The target was a bacterial glutaredoxin family protein: MTGSPHITFVTRDRCSICEDLHERVLAHTKRLGIDVVTVDVDTDPALLERYGHTVPVLLRADGTVLAAGRVSTPSLLVALVAAKRSNR

The starting antibody Fv, with VH and VL each numbered sequentially: VH: QVQLVQSGAEVKKPGASVKVSCKASGYNIIFYIMNWVRQAPGQGLEWMGWIMPALGTANYAQKVQGRVTMTADTSTSTAYMDLRSLRSDDTAVYYCARGQDLRLIYTNKGLDVWGQGTTVTVSS VL: DIVMTQTPLSLSVTPGQPASISCKSSQSLLRGRGRQLLYWYLQKPGQPPQLLIYEASNRASGVPDRFSGSGSGTDFTLKISRVEAEDVGIYYCMQLFGLPHTFGQGTKVEIK

This is the structural model for those sequences.
């Protein structure tokens, strides 16, 4: 069991879908008190291999996928609330 | 008063292993990349790799790939670098250095805090 | 690997005079939002390296304003407006654009 309160956002430069989702993630996680770690898929070959075709990706602290690709705000909020509850 | 304190000097024979520790204080290591950089006597700086504690993933320079393992223990705020199958050209000062704050998407302040260094001498 | 080339490799400076160090990368270090992932470090004798300049032009906390960085893309410069005795040591540029991260060869700055 992890005690970490964070989620991970996997992104890429010059990706409009990534930028849009990231802005919404940051806004809603700030309100929910969730720490966000952001990594660029192109700076780590392991991340590129695993997520390069699916960015943007939002991960739980245990590495499981919370959301990927084009994500509606309602779906994002459901995922974020679920992630916060499991960190207890 | 962010600080990185490394373990003490080591003298090793070729073929042995060394594990250097880097104890962080004044910040939460889970949110920062931890880099390892070495410097052979009279030589420049060489990046060896990093660990991302938040992801539990590491990336290593090709020259040491297969011989190095970098880990972090967030409960003790300590990073480790384990270098195996030592050769005489591994003689160097080894530094840990705090890297990017992964909570800051558009700012990378680089290797902003360095440990004091750990001298590893490999001689027959 | 991104090759970082510093010139000069050695510099002898009269106290109070300016100094300038060039760093050229084998490819652009530009990331999104205008960020140049080029960094300058000073290693004083017997000490670990210390950060001087991050993202090409920003002084790190506590660094005197006589140090300035500039440049973009592949060509970068560190300037010291008036060299002081405490500025002696080896200066390194470093890129954080790609893996492996790489340093320049270093520029040794001495007085006189």
């Amino acid at each position: 069991m992890t005690g970490s309160p964070h989620i991970t956002f996997v992104t890429r430069d010059r990706c409009s879908i990534c930028e849009d989702l990231h802005e919404r993630v940051l806004a809603h996680t700030k309100r929910l008190g969730i720490d966000v770690v952001t990594v660029d898929v192109d700076t780590d070959p392991a991340l590129l291999e695993r997520y390069g075709h699916t960015v943007p990706v939002l991960l739980r602290a245990d590495g499981t996928v919370l959301a990927a690709g084009r994500v509606s705000t309602p779906s994002l909020l459901v995922a974020l609330v679920a992630a916060k509850r499991s960190n207890r | 008063q962010v600080q990185l304190v490394q373990s003490g000097a080591e003298v090793k024979k070729p073929g042995a292993s060394v594990k250097v520790s880097c104890k962080a204080s004044g910040y939460n290591i889970i949110f920062y990349i931890m880099n390892w950089v070495r410097q052979a006597p009279g030589q420049g700086l060489e990046w060896m790799g990093w660990i991302m504690p938040a992801l539990g993933t590491a990336n290593y320079a090709q020259k040491v790939q297969g011989r190095v393992t970098m880990t972090a223990d967030t409960s003790t705020s300590t990073a480790y670098m384990d270098l195996r199958s030592l050769r005489s050209d591994d003689t160097a000062v080894y530094y840990c250095a705090r890297g990017q704050d992964l909570r800051l998407i558009y700012t990378n302040k680089g290797l902003d805090v360095w440990g004091q260094g750990t001298t590893v001498t490999v001689s027959s | 690997d991104i090759v970082m080339t510093q010139t000069p490799l050695s510099l002898s400076v009269t106290p109070g005079q300016p100094a300038s160090i060039s760093c050229k990368s084998s490819q652009s270090l530009l990331r999104g939002r205008g960020r140049q992932l080029l960094y300058w470090y000073l290693q004083k004798p017997g000490q670990p390296p210390q950060l001087l300049i991050y993202e090409a032009s920003n002084r790190a906390s506590g660094v005197p304003d006589r140090f300035s960085g500039s440049g973009s893309g592949t060509d970068f410069t560190l300037k010291i407006s008036r060299v002081e005795a405490e500025d002696v040591g080896i200066y390194y540029c470093m890129q954080l654009f790609g893996l492996p991260h790489t340093f320049g060869q270093g520029t040794k700055v001495e007085i006189k």

Nothing was tested in the lab; all structures and binding effects here were computed.

## Design 1: VH F31L, L55N, R103K; VL L99S

VH Phe31 had packed on the target's Asp35 and Val37, and VH Leu55 on its Thr8, Val39 and Leu47. VH Arg103 had grazed target Val36, and VL Leu99 had rested on target Thr43.

Swapping all four was predicted to be strongly unfavorable for binding. The Fv could not be placed reliably, leaving no contacts to read. Replacing two leucines with polar residues may have cost too much packing.

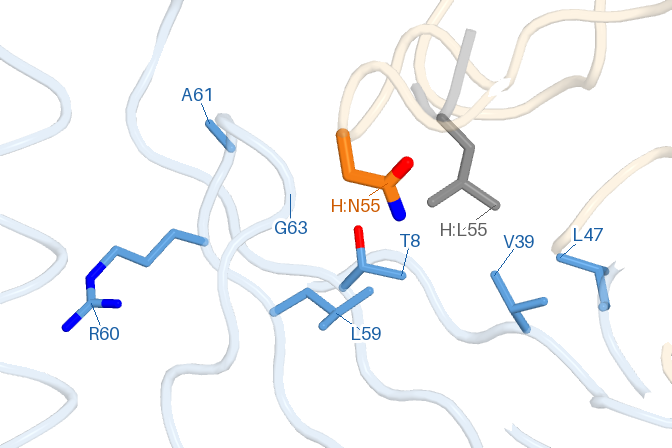
VH L55N near target Thr8, Val39 and Leu47, with the old side chain gray, the new orange and the target blue. Here and below, any dashes link polar atoms that lie close in one sampled model; only those that persist from model to model count as bonds in the text.

## Design 2: VH I105W

VH Ile105, in CDR-H3, had packed only on the target's helical His22. The I105W variant's predicted binding outperformed the starting Fv, making it the running best.

The tryptophan kept His22 and also reached target Thr11, Thr38 and Asp40. Its broad ring probably covered surface that isoleucine could not, outweighing the packing lost at VH Met52 and Leu55.

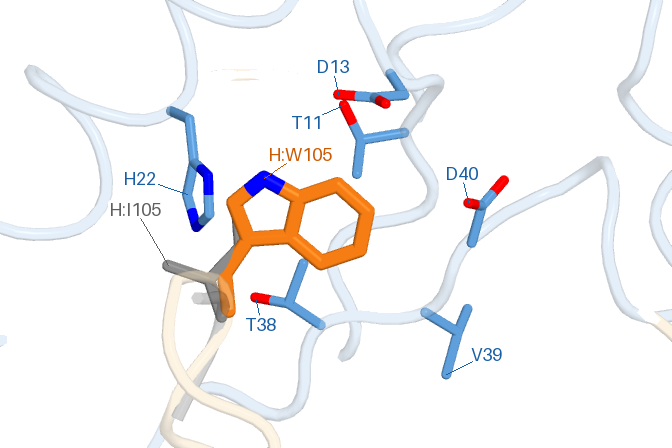
VH I105W with target Thr11, His22, Thr38 and Asp40.

## Design 3: VH I30Y, L55I; VL R31S, G32K

VH Ile30 had packed on target His6, and VH Leu55 on target Thr8 and Val39. VL Arg31 had formed a salt bridge with target Asp40, and VL Gly32 a backbone hydrogen bond to target Asp13.

With these swaps present, the modelled hold loosened. VH Tyr30 hydrogen-bonded to His6 and VH Ile55 stayed on hydrophobic residues, but both VL interactions gave way, leaving VL Lys32 merely packed on Asp13. Those polar losses may have outweighed the gains.

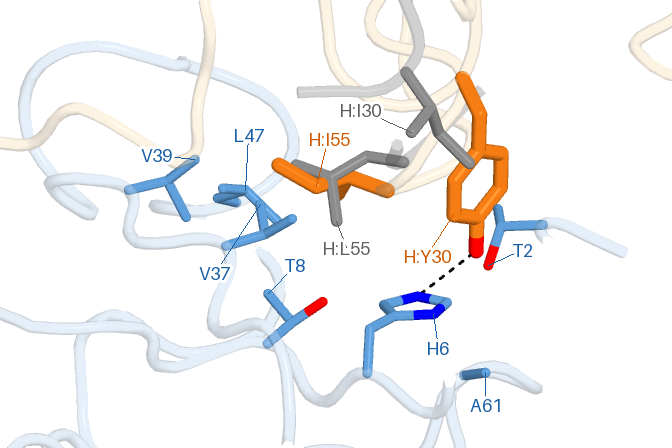
VH L55I and I30Y with target His6, Val37, Val39 and Leu47.

## Design 4: VH F31H

VH Phe31 had lain against the target's strand residues Asp35 and Val37. The variant's predicted affinity came out even with the running best, which stayed.

Histidine hydrogen-bonded to Asp35 and still packed on it, but left Val37. A polar contact apparently made up for a hydrophobic one.

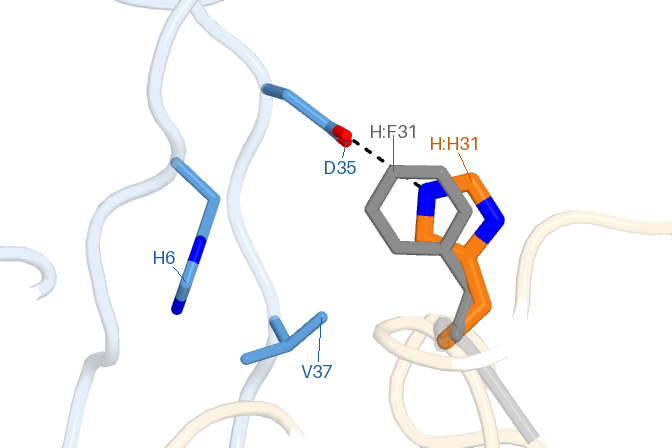
VH F31H with target Asp35 and Val37.

## Design 5: VH I30V

VH Ile30 had packed on target His6. The computed affinity with I30V about equalled that of the running best, and the swap was not kept.

The shorter valine made no lasting contact, suggesting that this bit of packing contributed little.

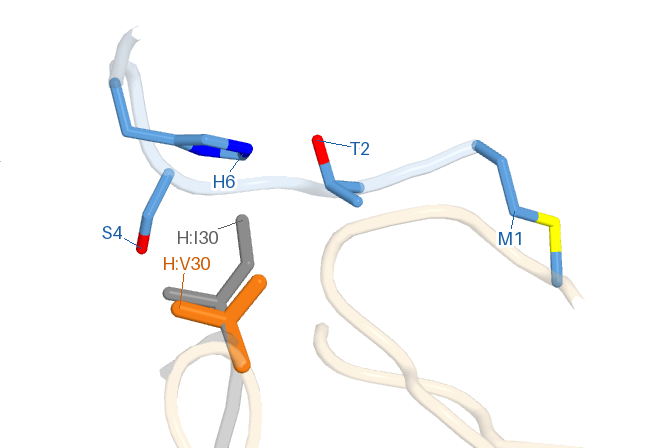
VH I30V beside target His6.

## Design 6: VH I30Y, W50L, L102F; VL L30R

VH Leu102 had packed on target Val37 and Val39, with a backbone-to-backbone hydrogen bond to Thr38 between them. VH Ile30 had contacted target His6, while VH Trp50 and VL Leu30 had brushed target Thr43 and Arg14, respectively.

This design was expected to bind much less tightly. VH Phe102 kept the backbone bond but lost Val39, VH Leu50 made no stable contact, and VL Arg30 sat close to Arg14. Charge repulsion and poorer packing plausibly outweighed VH Tyr30's hydrogen bond to His6.

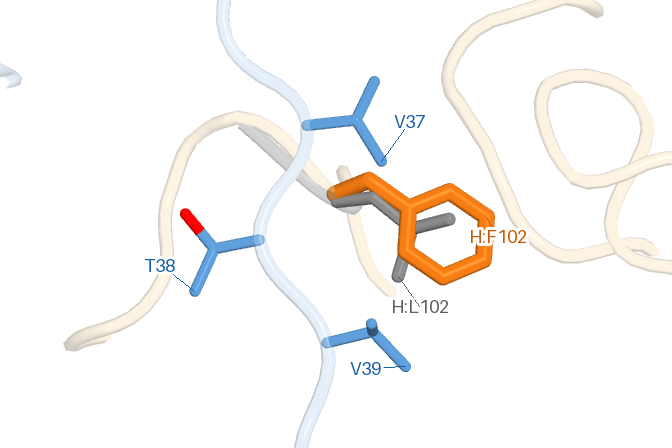
VH L102F against target Val37, Thr38 and Val39.

## Design 7: VH L55F, T57K, Y106G; VL L99I

VH Leu55 had sat on target Thr8 and Val39. VH Thr57, VH Tyr106 and VL Leu99 had only skimmed target Asp44, His22 and Thr43, respectively.

The combination was predicted to be very unfavorable for binding. VH Phe55 moved onto target Leu47 and Leu59, VH Lys57 approached target Arg50, and VH Gly106 made no stable contact. Like charges again offered a possible cause, though none of these swaps was isolated.

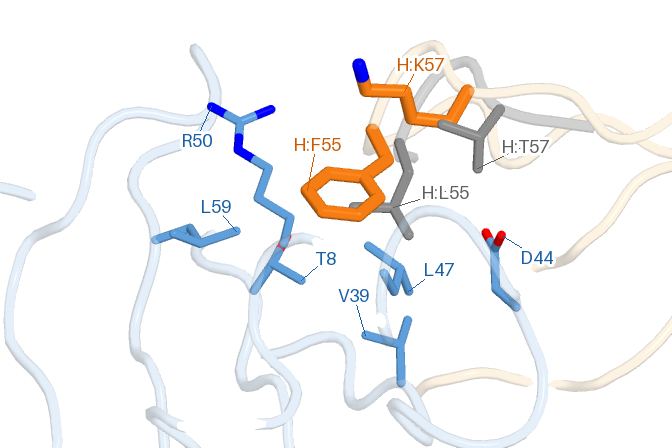
VH L55F and T57K with target Leu47, Arg50 and Leu59.

## Design 8: VH L55Q

VH Leu55, in CDR-H2, had packed on target Thr8 and Val39. The L55Q variant's modelled binding underperformed the running best by a wide margin.

Glutamine only grazed target His6, Thr8 and Val37, and nearby VH Ile30 and Ala54 lost their packing too. A polar amide probably suited this largely hydrophobic strand surface poorly, since it would give up water for little in return.

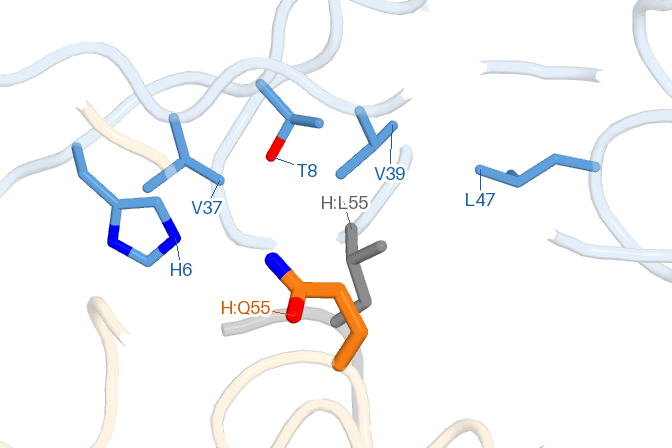
VH L55Q with target His6, Thr8, Val37 and Val39.

## Design 9: VL L30D

VL Leu30 had made slight contact with target Arg14. With L30D in place, the predicted grip loosened.

The aspartate formed no salt bridge with Arg14, and VL Gly32 lost its backbone bond to target Asp13. The swap may have disturbed the loop or been repelled by the target's nearby acidic residues.

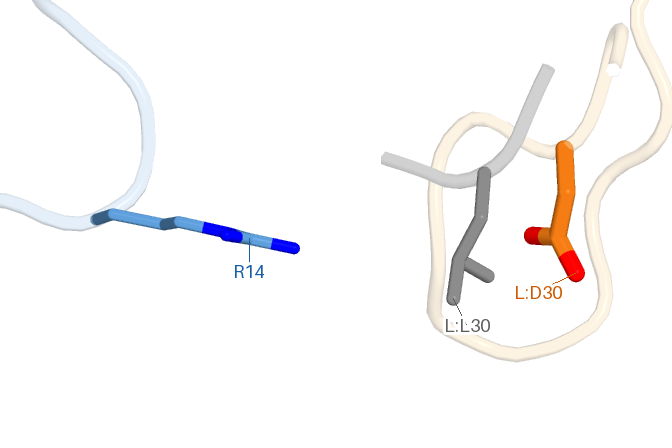
VL L30D near target Arg14.

## Design 10: VH N28V, F31L, Y106W; VL G32K

VH Asn28 had had no regular partner. VH Phe31 had covered target Asp35 and Val37, VH Tyr106 had brushed target His22, and VL Gly32 had hydrogen-bonded to target Asp13.

The variant's computed affinity came out far behind the running best. VH Leu31 kept only Asp35, VH Val28 and Trp106 found no partners, and VL Lys32 packed on Asp13 without the bond. VH Trp105 also lost target Thr11 and Asp40, so a second tryptophan next door may have unsettled it.

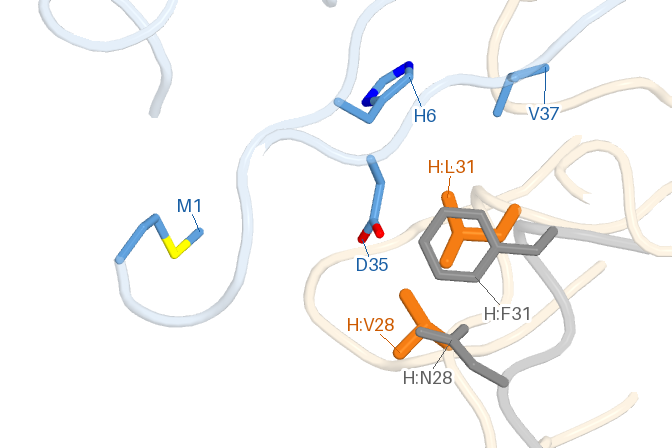
VH F31L and N28V with target His6, Asp35 and Val37.

## Design 11: VH F31H, L104I

VH Phe31 had packed on target Asp35 and Val37, while VH Leu104 had made no consistent contact. The predicted affinity of the pair exceeded that of the running best, and both swaps were carried forward.

VH His31 again hydrogen-bonded to Asp35. The pose shifted, with VH Leu55 reaching target Leu47 and Leu59 and VH Met52 taking over target Val39. Because F31H alone had been neutral, VH Ile104 may have helped by reshaping CDR-H3, although it stayed off the target and was never tried alone.

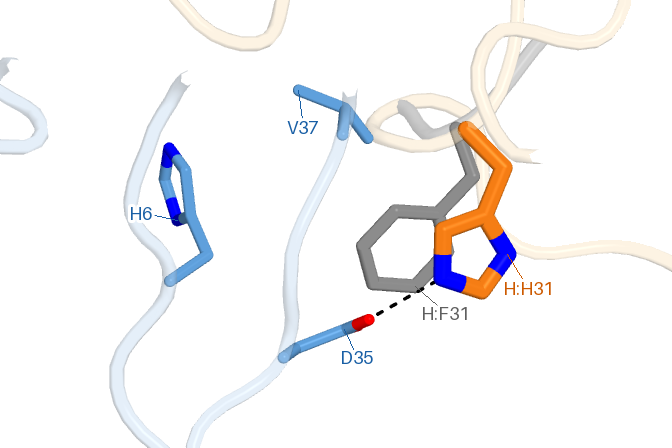
VH F31H with target His6, Asp35 and Val37.

## Design 12: VH T57S

VH Thr57 had had no stable contact. With T57S, the Fv was expected to bind just as tightly, so the running best stayed.

Serine found no partner either, so the missing methyl group apparently mattered little.

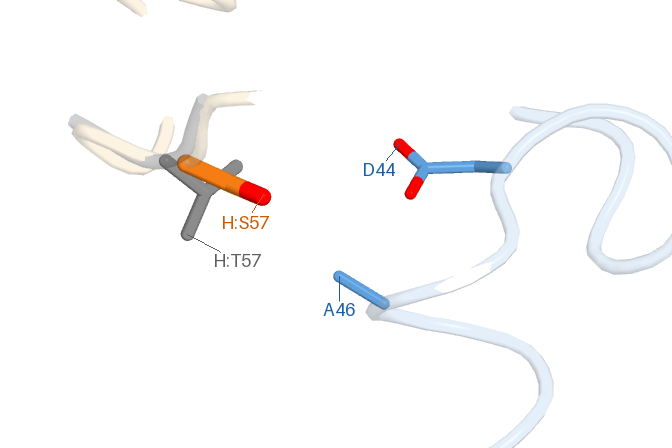
VH T57S near target Asp44 and Ala46.

## Design 13: VH R103S, W105I

VH Arg103 had grazed target Val36, and VH Trp105 had spanned target Thr11, Asp13, Thr38 and Asp40. The pair was predicted to be unfavorable for binding.

VH Ser103 still grazed Val36, but VH Ile105 reached only target His22 and Thr38, and VL Arg33 lost its salt bridge to Asp13. Given design 2, losing the large ring was the likelier cause.

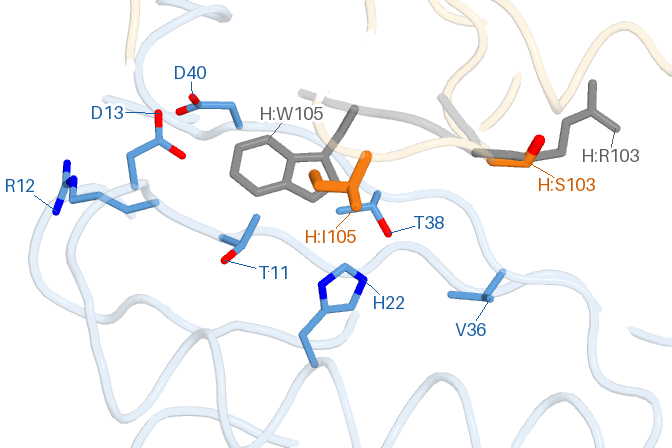
VH W105I and R103S with target Thr11, Asp13, Val36, Thr38 and Asp40.

## Design 14: VL R31L

VL Arg31 had only lightly touched target Asp42 and Thr43. The R31L variant's predicted binding fell far short of the running best.

No reliable pose emerged, and such slight contacts did not explain so large a drop. The arginine may have supplied longer-range attraction to this acidic region.

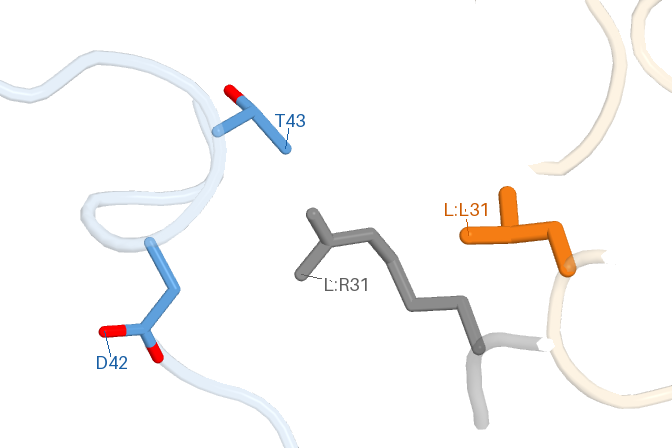
VL R31L near target Asp42 and Thr43.

## Design 15: VH I30D, L102N

VH Ile30 had rested on target His6. VH Leu102 had packed on target Val37 and Val39 and paired its backbone with Thr38. With both swapped, the modelled hold loosened sharply.

VH Asp30 only brushed His6 and Val37, and VH Asn102 kept the backbone bond but lost Val39. Packing by VH His31 and Leu55 also thinned. The exposed valines probably needed nonpolar cover, which the backbone bond could not replace.

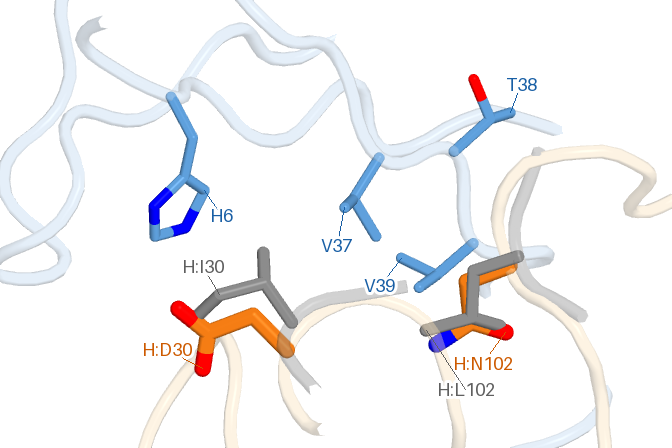
VH L102N and I30D with target His6, Val37, Thr38 and Val39.

## Design 16: VL G32K

By now, VL Gly32 had only glancing contact with target Asp13. The G32K variant's predicted affinity came out level with the running best, and it was not kept.

Lysine packed on target Asp13 and Arg14 without forming a salt bridge. Attraction to one may have cancelled repulsion from the other.

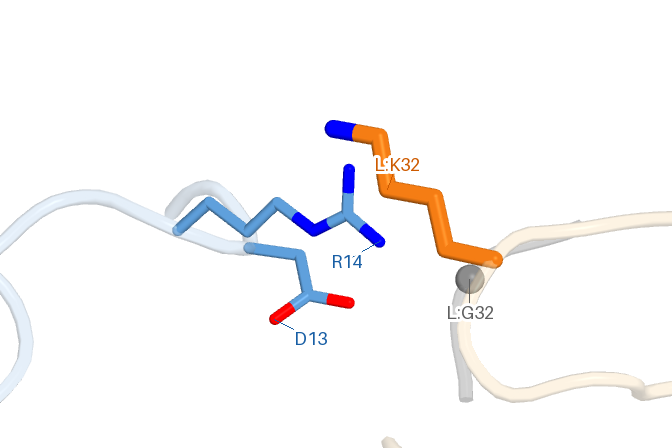
VL G32K with target Asp13 and Arg14.

## Design 17: VH I30T, H31R, N59Y, W105K

VH Ile30 had packed on target His6, and VH His31 and Asn59 had hydrogen-bonded to target Asp35 and Asp44, respectively. VH Trp105 had covered target Thr11, Asp13, Thr38 and Asp40.

The computed affinity trailed the running best by a long way. VH Lys105 formed salt bridges with target Asp13 and Asp42, but the pose shifted, both hydrogen bonds vanished, and VH Leu102 lost its backbone bond to Thr38. The new charge pairs apparently could not repay those losses.

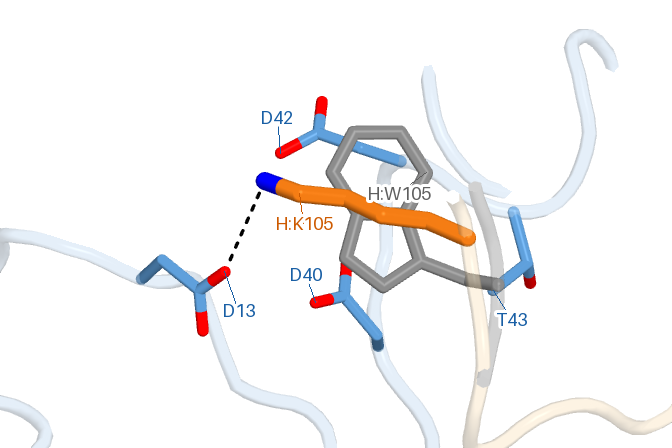
VH W105K with target Asp13, Asp40 and Asp42, the old binder overlaid on the new pose.

## Design 18: VH T57S, R103K; VL F97Y, L99I

VH Thr57 and VL Phe97 had had no stable contacts. VH Arg103 had grazed target Val36, and VL Leu99 had packed on target Pro45.

This design was expected to bind more tightly and became the running best. VH Lys103 formed a salt bridge with target Asp35 and hydrogen-bonded to the Val36 backbone. VH Ser57 brushed target Ala46 and Leu47, VL Ile99 kept Pro45, and VL Tyr97 stayed clear. The lysine offered a plausible explanation, but it was never isolated.

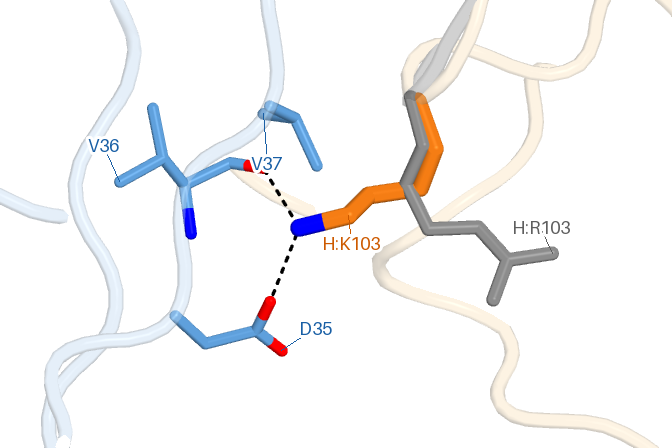
VH R103K with target Asp35, Val36 and Val37.

## What the predictions favored

The best design overall, predicted to bind far better than the start, carried VH F31H, T57S, R103K, L104I and I105W with VL F97Y and L99I: VH: QVQLVQSGAEVKKPGASVKVSCKASGYNIIHYIMNWVRQAPGQGLEWMGWIMPALGSANYAQKVQGRVTMTADTSTSTAYMDLRSLRSDDTAVYYCARGQDLKIWYTNKGLDVWGQGTTVTVSS VL: DIVMTQTPLSLSVTPGQPASISCKSSQSLLRGRGRQLLYWYLQKPGQPPQLLIYEASNRASGVPDRFSGSGSGTDFTLKISRVEAEDVGIYYCMQLYGIPHTFGQGTKVEIK

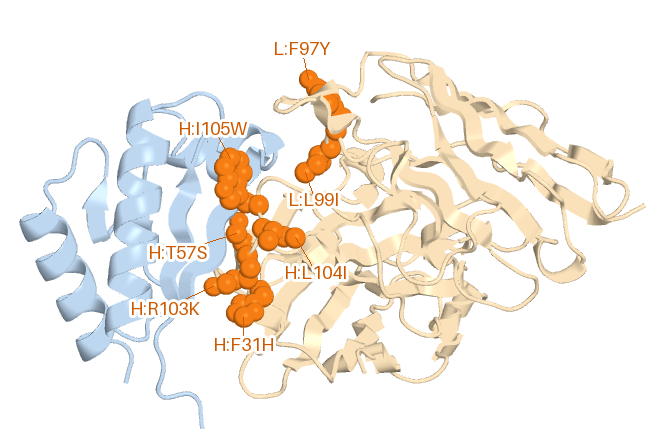
The final complex, with the target pale blue, the binder pale orange and changed side chains as orange spheres.

The predictions favored a hydrophobic center on the target's strands. That meant leucine at VH 55 against Thr8, Leu47 and Leu59, methionine at VH 52 on Val39, and leucine at VH 102 on Val37, its backbone bonded to Thr38. A large aromatic at VH 105, spanning target Thr11, His22, Thr38 and Asp40, gave the clearest single gain.

Around that center, the favored design met the target's aspartates with hydrogen-bond donors and positive charges: VH His31 and Lys103 at Asp35, VH Asn59 at Asp44, and VL Arg33 at Asp13. VL Arg31 was worth keeping despite its modest contacts.

The single swaps to avoid were glutamine at VH 55, aspartate at VL 30 and leucine at VL 31. Evidence from combined swaps also argued, less firmly, against replacing VH Leu102 or putting positive charge directly against the target's Arg14 or Arg50.